Side chain swaps in a minibinder against a TetR family regulator

The target, a TetR family transcriptional regulator from Bacillales: MAKRKIDFQDLMAETERLLLEKGYDGFHFKLLANRLNVARSTIYEYYASKEELVTAYMINIMNRLTAESEALKPLASPLMHLKELMQIFIKYSQIHQITQMIPLINRDSSPAVKSSIDRLSEEHTRLYQTITDLIEKAKQTDEIRSDIPSSVLARVYFTAIEIPNDDAMNHRDWSELIFQVLYEGMSGTKRS

The starting minibinder: MKIDFLTPSERESAREAVRILKRRGLSPKQAEALGKIRAIASSGRILTEEQEQEIRELVEEVQK

Folding the sequences together gives this model.
């Protein structure tokens, strides 16, 4: 029976901090336990391996991003919906850095890890399709030009979100800038 | 790694966007990445897999 409990949010926050600081290969339960001021065995009571903890962390962030995205009120404009989604994606921008670590994770280390990675892939695909559908709707209202394939615009949208922010600009202002720059390229104005 | 995968028209559009973005306070690497992405969005051409990889590399260079 565990003598000491770890707060879940503290565990997730310190896991994120250590991953961003040391990378996946530099992440170890010994370092994490020292930072949380607990024994390594206490962490093992919650997660059998670093693979399980790291993928659980990624699922936690994805769940929060998805919940905020689904809580958006229906917007009259598909373009405004794309703008609001970008603010959410940029708010969770650390997920882009950490998901780049997925190829380093041994997906076969346990069924739970494999399931988590499969779910992350499915959610990414779902987000991509949501963005593509909104772009198609915005074309129907002439807010986005229709002479560019929606798949190209969706890739550009997701790539722009991945550009690291300067710490001098808060995430809302950064999102407004990114969206403004992309919209200037996607507007319904015909090319001359 | 200064391979220029943009068309001449895209390069000119990117150069103008980069100038504006630097004045708005972006670092040179941020402005270059975002300006090139904007130029591609404006031209609307279909990218090859190699060209999509080159865009991802622009983003990675900002982190450097």
């Amino acid at each position: 029976m565990a003598k000491r409990k770890i707060d879940f949010q503290d565990l997730m926050a310190e896991t994120e901090r250590l991953l961003l600081e040391k990378g996946y290969d530099g992440f170890h339960f010994k370092l994490l336990a020292n930072r949380l001021n607990v024994a390594r065995s206490t962490i093992y009571e919650y997660y059998a391996s670093k693979e399980e903890l790291v993928t659980a962390y990624m699922i936690n962030i994805m769940n929060r991003l998805t919940a905020e995205s689904e809580a958006l009120k229906p917007l009259a404009s598909p373009l405004m919906h794309l703008k609001e989604l970008m603010q959410i994606f940029i708010k969770y921008s650390q997920i882009h850095q950490i998901t780049q670590m997925i190829p380093l994770i041994n997906r076969d280390s346990s069924p739970a890890v494999k399931s988590s990675i499969d779910r992350l892939s499915e959610e990414h695909t779902r987000l991509y399709q949501t963005i593509t559908d909104l772009i198609e709707k915005a074309k129907q209202t002439d807010e986005i030009r229709s002479d560019i394939p929606s798949s190209v615009l969706a890739r550009v949208y997701f790539t722009a979100i991945e550009i690291p922010n300067d710490d001098a600009m808060n995430h809302r202002d950064w999102s407004e800038l990114i969206f403004q720059v992309l919209y200037e390229g996607m507007s319904g104005t015909k090319r001359s | 790694m200064k391979i220029d995968f943009l068309t001449p028209s895209e390069r000119e559009s990117a150069r103008e966007a980069v100038r504006i973005l630097k004045r708005r306070g972006l670092s040179p690497k941020q402005a270059e990445a975002l300006g090139k992405i904007r130029a591609i969005a404006s031209s609307g051409r279909i990218l090859t897999e190699e060209q999509e990889q080159e865009i991802r590399e622009l983003v990675e260079e900002v982190q450097k």

The site was a largely helical, hydrophobic surface on the target, including Val156, Ile163, Trp174 and Val181, with charged residues such as Arg155 and Glu162 alongside. The binder rested its second and third helices there. All structures and binding outcomes here were computed, and none was measured in the lab.

Each round swapped binder residues in the parent, the best design so far. The residues they touched belong to the target.

Round 1 changed alanine 41 to tyrosine and valine 62 to tyrosine. Ala41 had sat against the target's Gly185, and Val62 against Ile163 and Pro164. Predicted affinity was far lower, and the parent stayed. No reliable pose emerged, perhaps because a bulky ring did not fit at one or both positions.

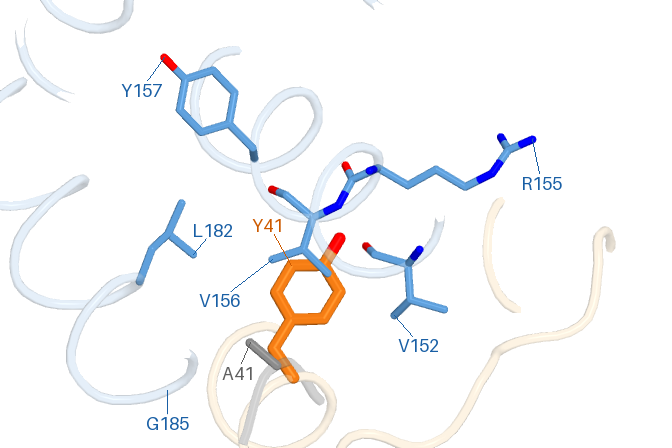
Alanine 41 to tyrosine, overlaid on the parent's pose near Val156 and Gly185, with the old side chain gray, the new one orange and target residues blue. These views use one predicted model apiece and draw its polar contacts as dashes; the text counts only contacts that most of the models share.

Round 2 swapped serine 27 to threonine and isoleucine 37 to leucine. Ser27 had no steady partner, while Ile37 lay on Val156, Thr159, Ala160 and Ile163. The predicted effect was strongly positive, and both swaps were kept. Thr27 only grazed Asp166, and Leu37 retained all its partners except Ile163. The binder's Leu47, Ile55 and Val59 gained contacts, though Glu52 and Val62 lost some. Leucine's different branching may have let the helices settle better, but neither swap was tested alone.

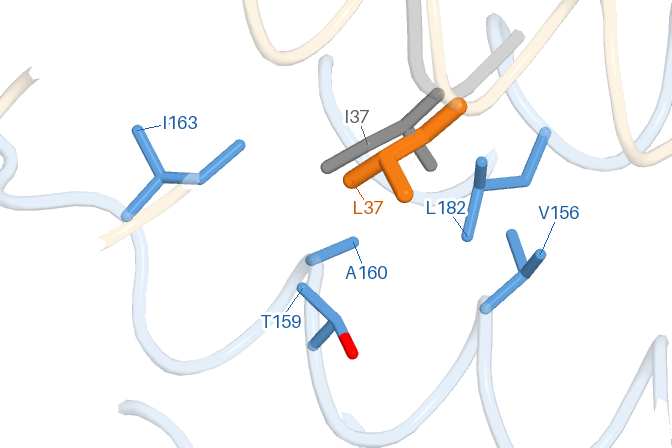
Isoleucine 37 to leucine, beside the target's Val156, Thr159 and Ala160.

In round 3, leucine 34 went to valine and alanine 41 to glutamine. Leu34 had rested on Ile163, Ile178 and Val181, and Ala41 just brushed a hydrophobic patch around Leu153, Val156 and Met186. Predicted affinity fell sharply, so both were dropped. The pose was uncertain, but a polar amide may have been costly to bury in that patch.

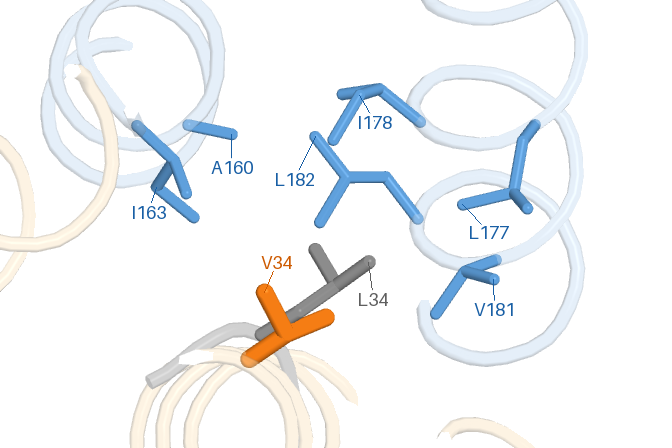
Leucine 34 to valine, overlaid on the parent's pose near Ile163, Ile178 and Val181.

Round 4 combined leucine 26 to lysine, isoleucine 55 to tyrosine and valine 62 to aspartate. Leu26 had touched Trp174 and Leu177, Ile55 had touched Arg155 and Thr159, and Val62 had touched Pro164. The predicted effect was strongly negative, and the parent stood. No dependable pose was found, plausibly because charges had replaced nonpolar contacts.

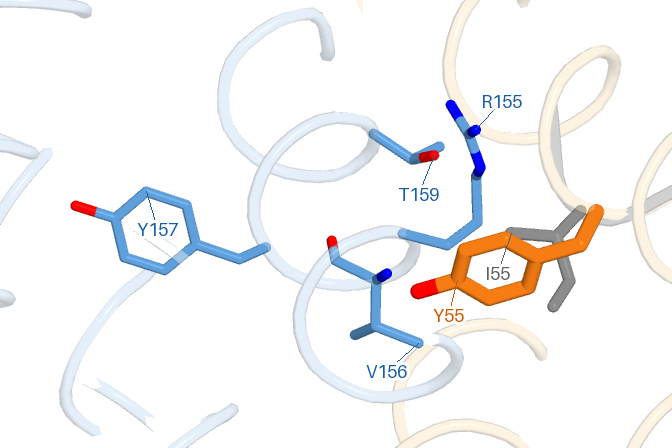
Isoleucine 55 to tyrosine, overlaid on the parent's pose near Arg155 and Thr159.

Round 5 brought alanine 41 to valine and serine 42 to glutamine. Ala41 was still only skimming its patch, while Ser42 touched Gly185 and hydrogen bonded through its backbone to Arg145. Predicted affinity was higher, making this the new parent. Val41 packed against Leu153, Val156, Gly185 and Met186, and Gln42 preserved the backbone bond. Valine probably filled space that alanine left empty, without tyrosine's bulk or glutamine's polarity, although Gln42 may share the credit.

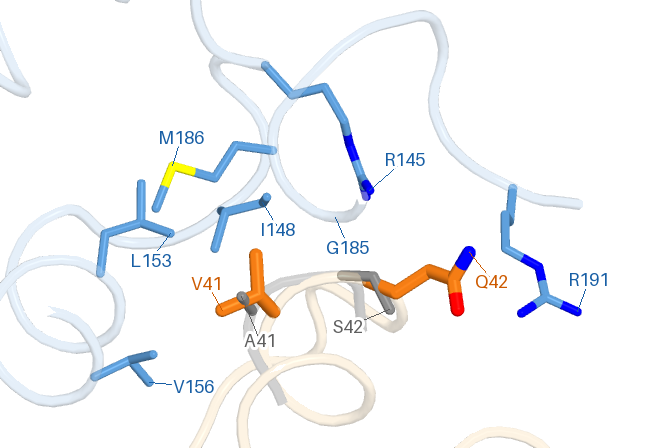
Alanine 41 to valine and serine 42 to glutamine, with Arg145, Leu153, Val156 and Met186.

Round 6 tried glutamine 42 to arginine, leucine 47 to valine and valine 62 to isoleucine. The old residues had met Arg145, Val152 and Pro164, respectively. Predicted affinity came out much lower, and none was kept. Those contacts all survived, so they do not explain the drop, although the binder's Glu52 lost its hold on Ser151 and Val152.

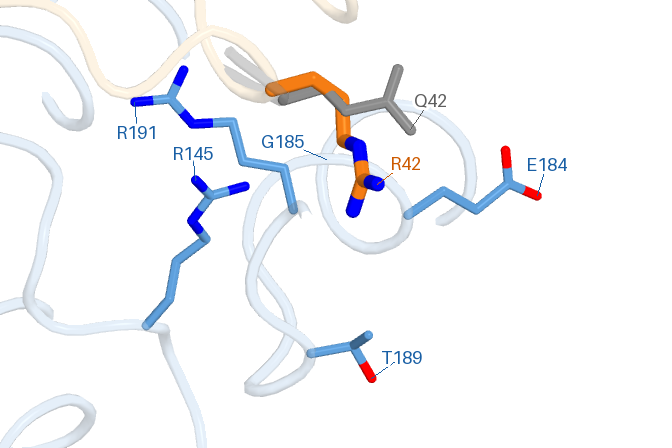
Glutamine 42 to arginine, near the target's Arg145, Glu184 and Gly185.

Round 7 changed leucine 34 to valine, glutamine 51 to glutamate and glutamate 52 to tryptophan. Leu34 had lain on Ile163, Ile178 and Val181, Gln51 had no steady partner, and Glu52 had hydrogen bonded to Ser151 and touched Val152. The predicted effect was positive, and all three were carried forward.

Trp52 lay against Arg155 and Val156, and the binder's Glu49 gained a salt bridge to Arg155. Val34 kept Ile178 and Val181, while Glu51 made no steady contact. A broad indole ring suits both an arginine side chain and a hydrophobic neighbor, making Trp52 a plausible but unproven source of the gain. Val34's acceptance here also suggested that Gln41 had been the trouble in round 3.

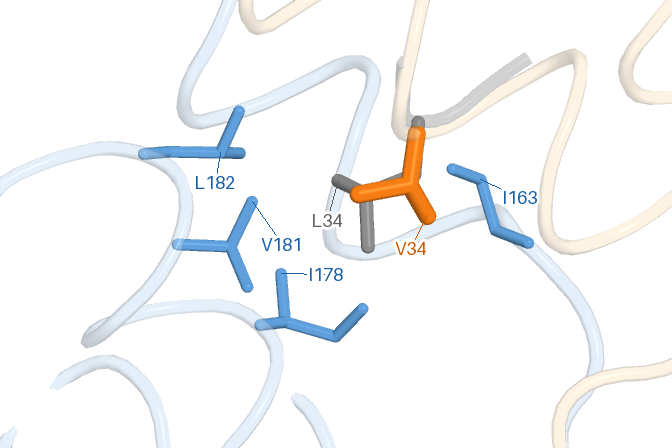
Leucine 34 to valine, with the target's Ile163, Ile178 and Val181.

In round 8, leucine 26 went to threonine, glutamine 30 to aspartate and valine 62 to serine. Leu26 and Gln30 had both leaned on Trp174, Gln30 had hydrogen bonded to the backbone of Pro164, and Val62 had touched that proline. The variant was set aside with far lower predicted affinity. Its pose was unresolved, but the shorter, polar side chains probably gave up packing, and aspartate cannot normally donate a hydrogen bond.

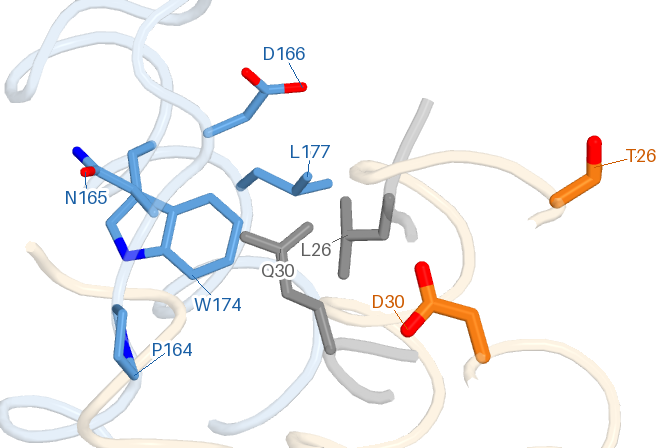
Glutamine 30 to aspartate and leucine 26 to threonine, overlaid on the parent's pose near Pro164 and Trp174.

Round 9 swapped arginine 24 to lysine, tryptophan 52 to phenylalanine and arginine 56 to alanine. Arg24 had touched Leu177, Trp52 had covered Arg155 and Val156, and Arg56 had formed a salt bridge with Glu162. The predicted effect was heavily negative, leaving the parent in place. The binder shifted, and none of the new residues held a steady contact. Losing the larger ring and the charge pair together may have loosened the third helix.

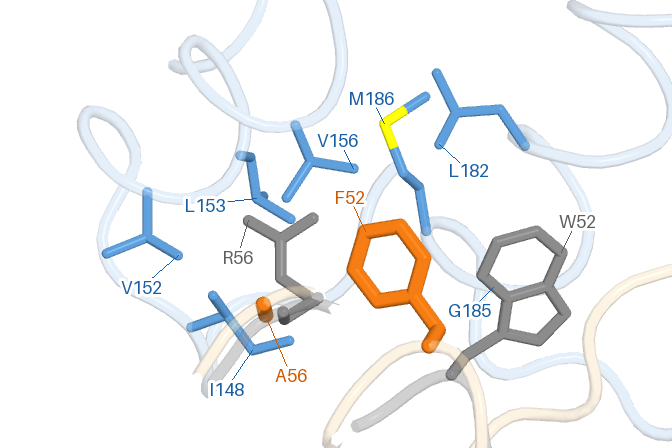
Tryptophan 52 to phenylalanine and arginine 56 to alanine, with the old binder overlaid on the new pose near Val152 and Val156.

Round 10 made the swaps arginine 24 to histidine, leucine 26 to valine and leucine 37 to phenylalanine. Arg24 and Leu26 had shared Leu177, Leu26 also reached Trp174, and Leu37 sat on Val156, Thr159 and Ala160. Predicted affinity dropped steeply, and the swaps were discarded. No trustworthy pose resulted, though phenylalanine may have crowded the middle of the interface.

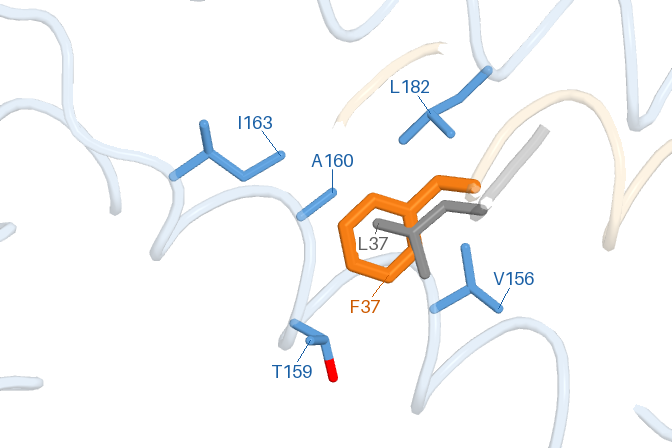
Leucine 37 to phenylalanine, beside Val156, Thr159 and Ala160.

Round 11 paired arginine 38 to threonine with glutamate 49 to valine. Arg38 had packed on Val181 and hydrogen bonded to its backbone, and Glu49 had formed the salt bridge with Arg155. With a strongly negative predicted effect, neither was kept. Both positions lost contact and the binder moved, suggesting that one or both polar links had helped hold it in place.

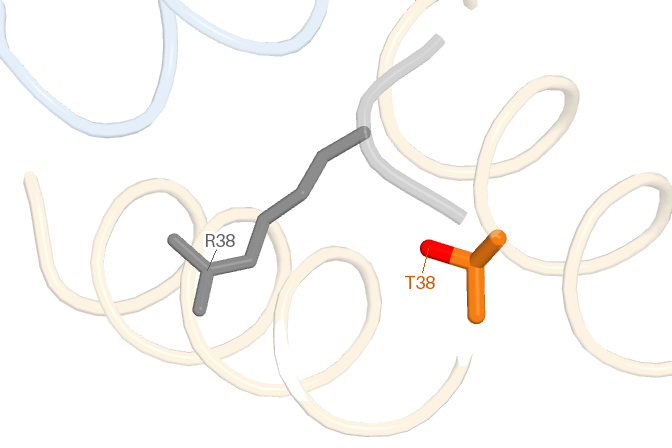
Arginine 38 to threonine, with the old binder overlaid on the new pose.

Round 12 changed arginine 38 to tyrosine, valine 62 to tryptophan and glutamine 63 to valine. Arg38 had held Val181, and the other two had rested on Pro164. Predicted affinity was much lower, so the parent remained. Tyr38 still packed on Val181 but lacked the hydrogen bond, Trp62 reached Ile163 as well as Pro164, and Val63 only grazed Gln97. The extra aromatic packing apparently did not repay those losses.

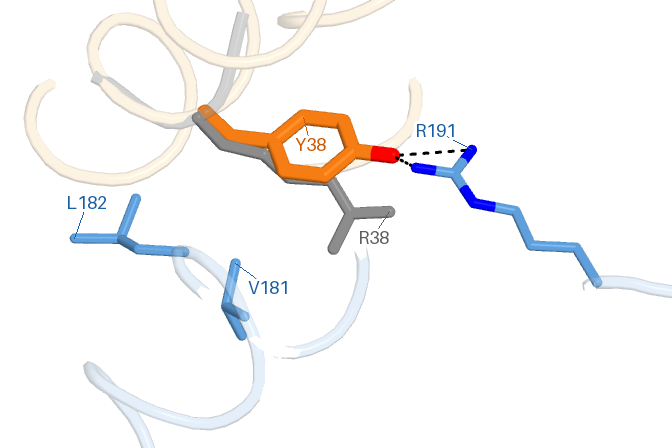
Arginine 38 to tyrosine, near the target's Val181 and Leu182.

In round 13, glycine 25 went to asparagine, leucine 26 to isoleucine and alanine 33 to leucine. Gly25 had no steady partner, Leu26 lay on Trp174 and Leu177, and Ala33 sat against Ile163. The predicted effect was sharply negative, and nothing was carried forward. The pose was unreliable; Leu33 may have been too large, or the loop may have needed its original shape.

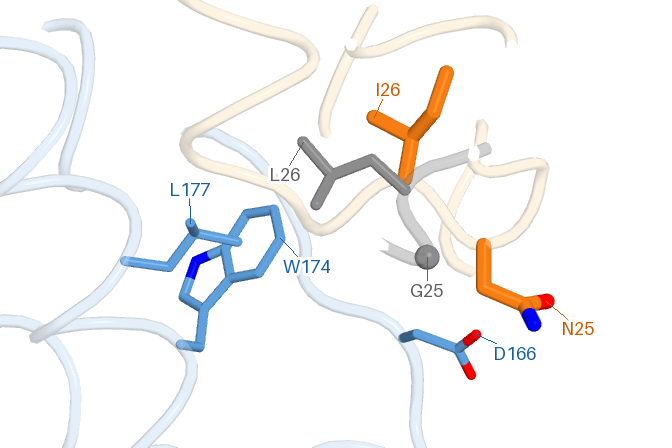
Leucine 26 to isoleucine and glycine 25 to asparagine, overlaid on the parent's pose near Trp174 and Leu177.

Round 14 tried arginine 38 to tyrosine with isoleucine 46 to tryptophan. Arg38 had gripped Val181, and Ile46 had touched Pro149. Far lower predicted affinity ruled the pair out. No pose was convincing, but losing arginine's hydrogen bond or crowding the proline could have contributed.

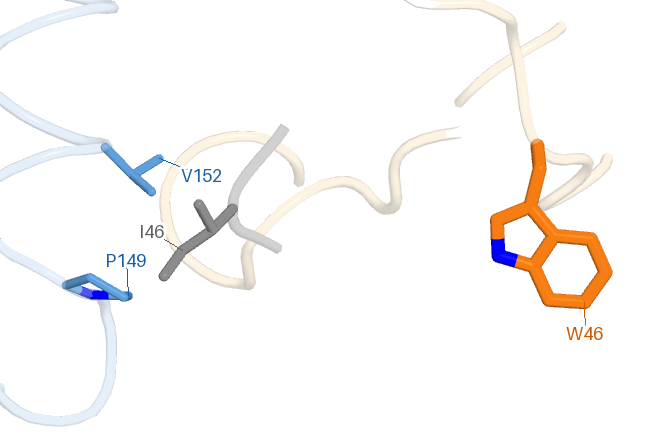
Isoleucine 46 to tryptophan, overlaid on the parent's pose near Pro149 and Val152.

Round 15 swapped glutamine 42 to serine and glutamine 63 to methionine. Gln42 had made the backbone bond to Arg145, and Gln63 had touched Pro164. The predicted effect was strongly negative, and the parent held. There was no reliable pose to explain why. Serine had made that same bond in earlier parents, which cast some suspicion on Met63.

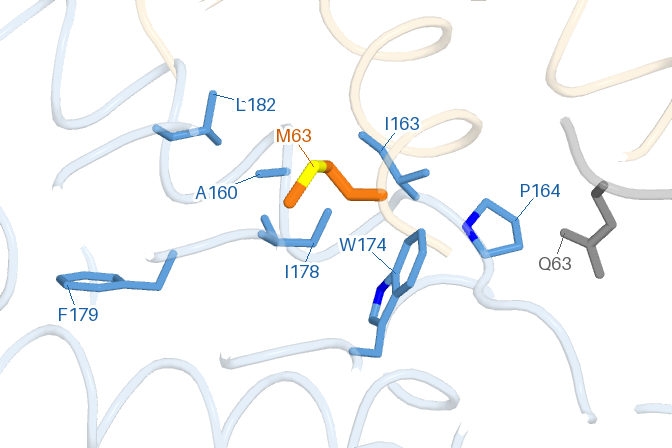
Glutamine 63 to methionine, overlaid on the parent's pose near Ile163, Pro164 and Trp174.

Round 16 combined leucine 37 to isoleucine, arginine 38 to methionine and glutamine 63 to phenylalanine. Leu37 had covered Val156, Thr159 and Ala160, Arg38 had bonded to Val181, and Gln63 had met Pro164. Predicted affinity was again far lower, and the swaps were dropped. The pose was uncertain, but the variant undid a swap from round 2 and removed arginine's hydrogen bond donors, and either may have mattered.

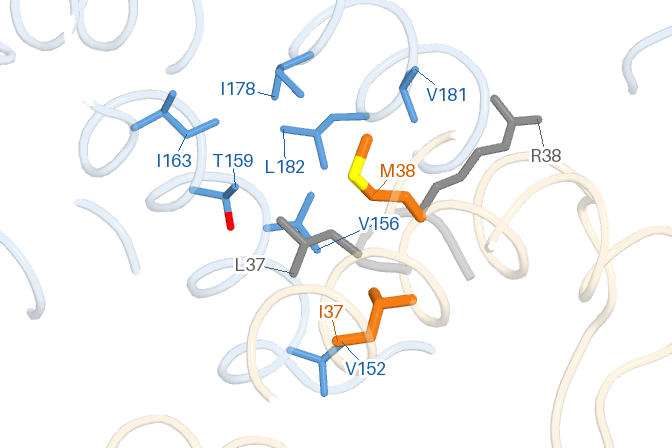
Leucine 37 to isoleucine and arginine 38 to methionine, near Val156, Thr159 and Val181.

The best design was the one from round 7, with a confidently modelled interface and far higher predicted affinity than the start. It carried Thr27, Val34, Leu37, Val41, Gln42, Glu51 and Trp52.

Its sequence: MKIDFLTPSERESAREAVRILKRRGLTPKQAEAVGKLRAIVQSGRILTEEEWQEIRELVEEVQK

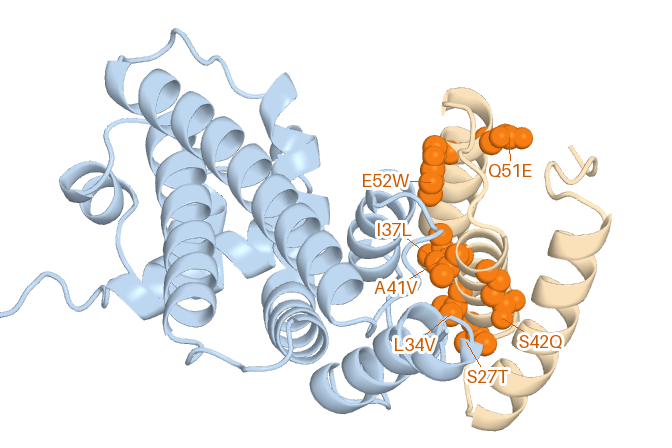
The final complex, with the target pale blue, the binder pale orange and side chains that differ from the start as orange spheres.

Because swaps always came in groups, the lessons for single positions are inferences. The predictions favor modest aliphatic side chains along the binder's second helix: Val34 on the target's Ile178 and Val181, Leu37 on Val156, Thr159 and Ala160, and Val41 against Leu153 and Met186. Around that core, they favor Leu26 on Trp174 and Leu177, a broad Trp52 over Arg155 and Val156, and Val62 and Gln63 beside Pro164.

They also favor keeping the polar links, from the binder's Gln30 and Arg38 to the target's backbone, from Glu49 to Arg155 and from Arg56 to Glu162. The changes to avoid are aromatic rings at binder positions 37 and 41, a polar side chain at 41, and trading those polar links for nonpolar ones. Every variant that replaced Leu26, Arg38, Val62 or Gln63 had far lower predicted affinity.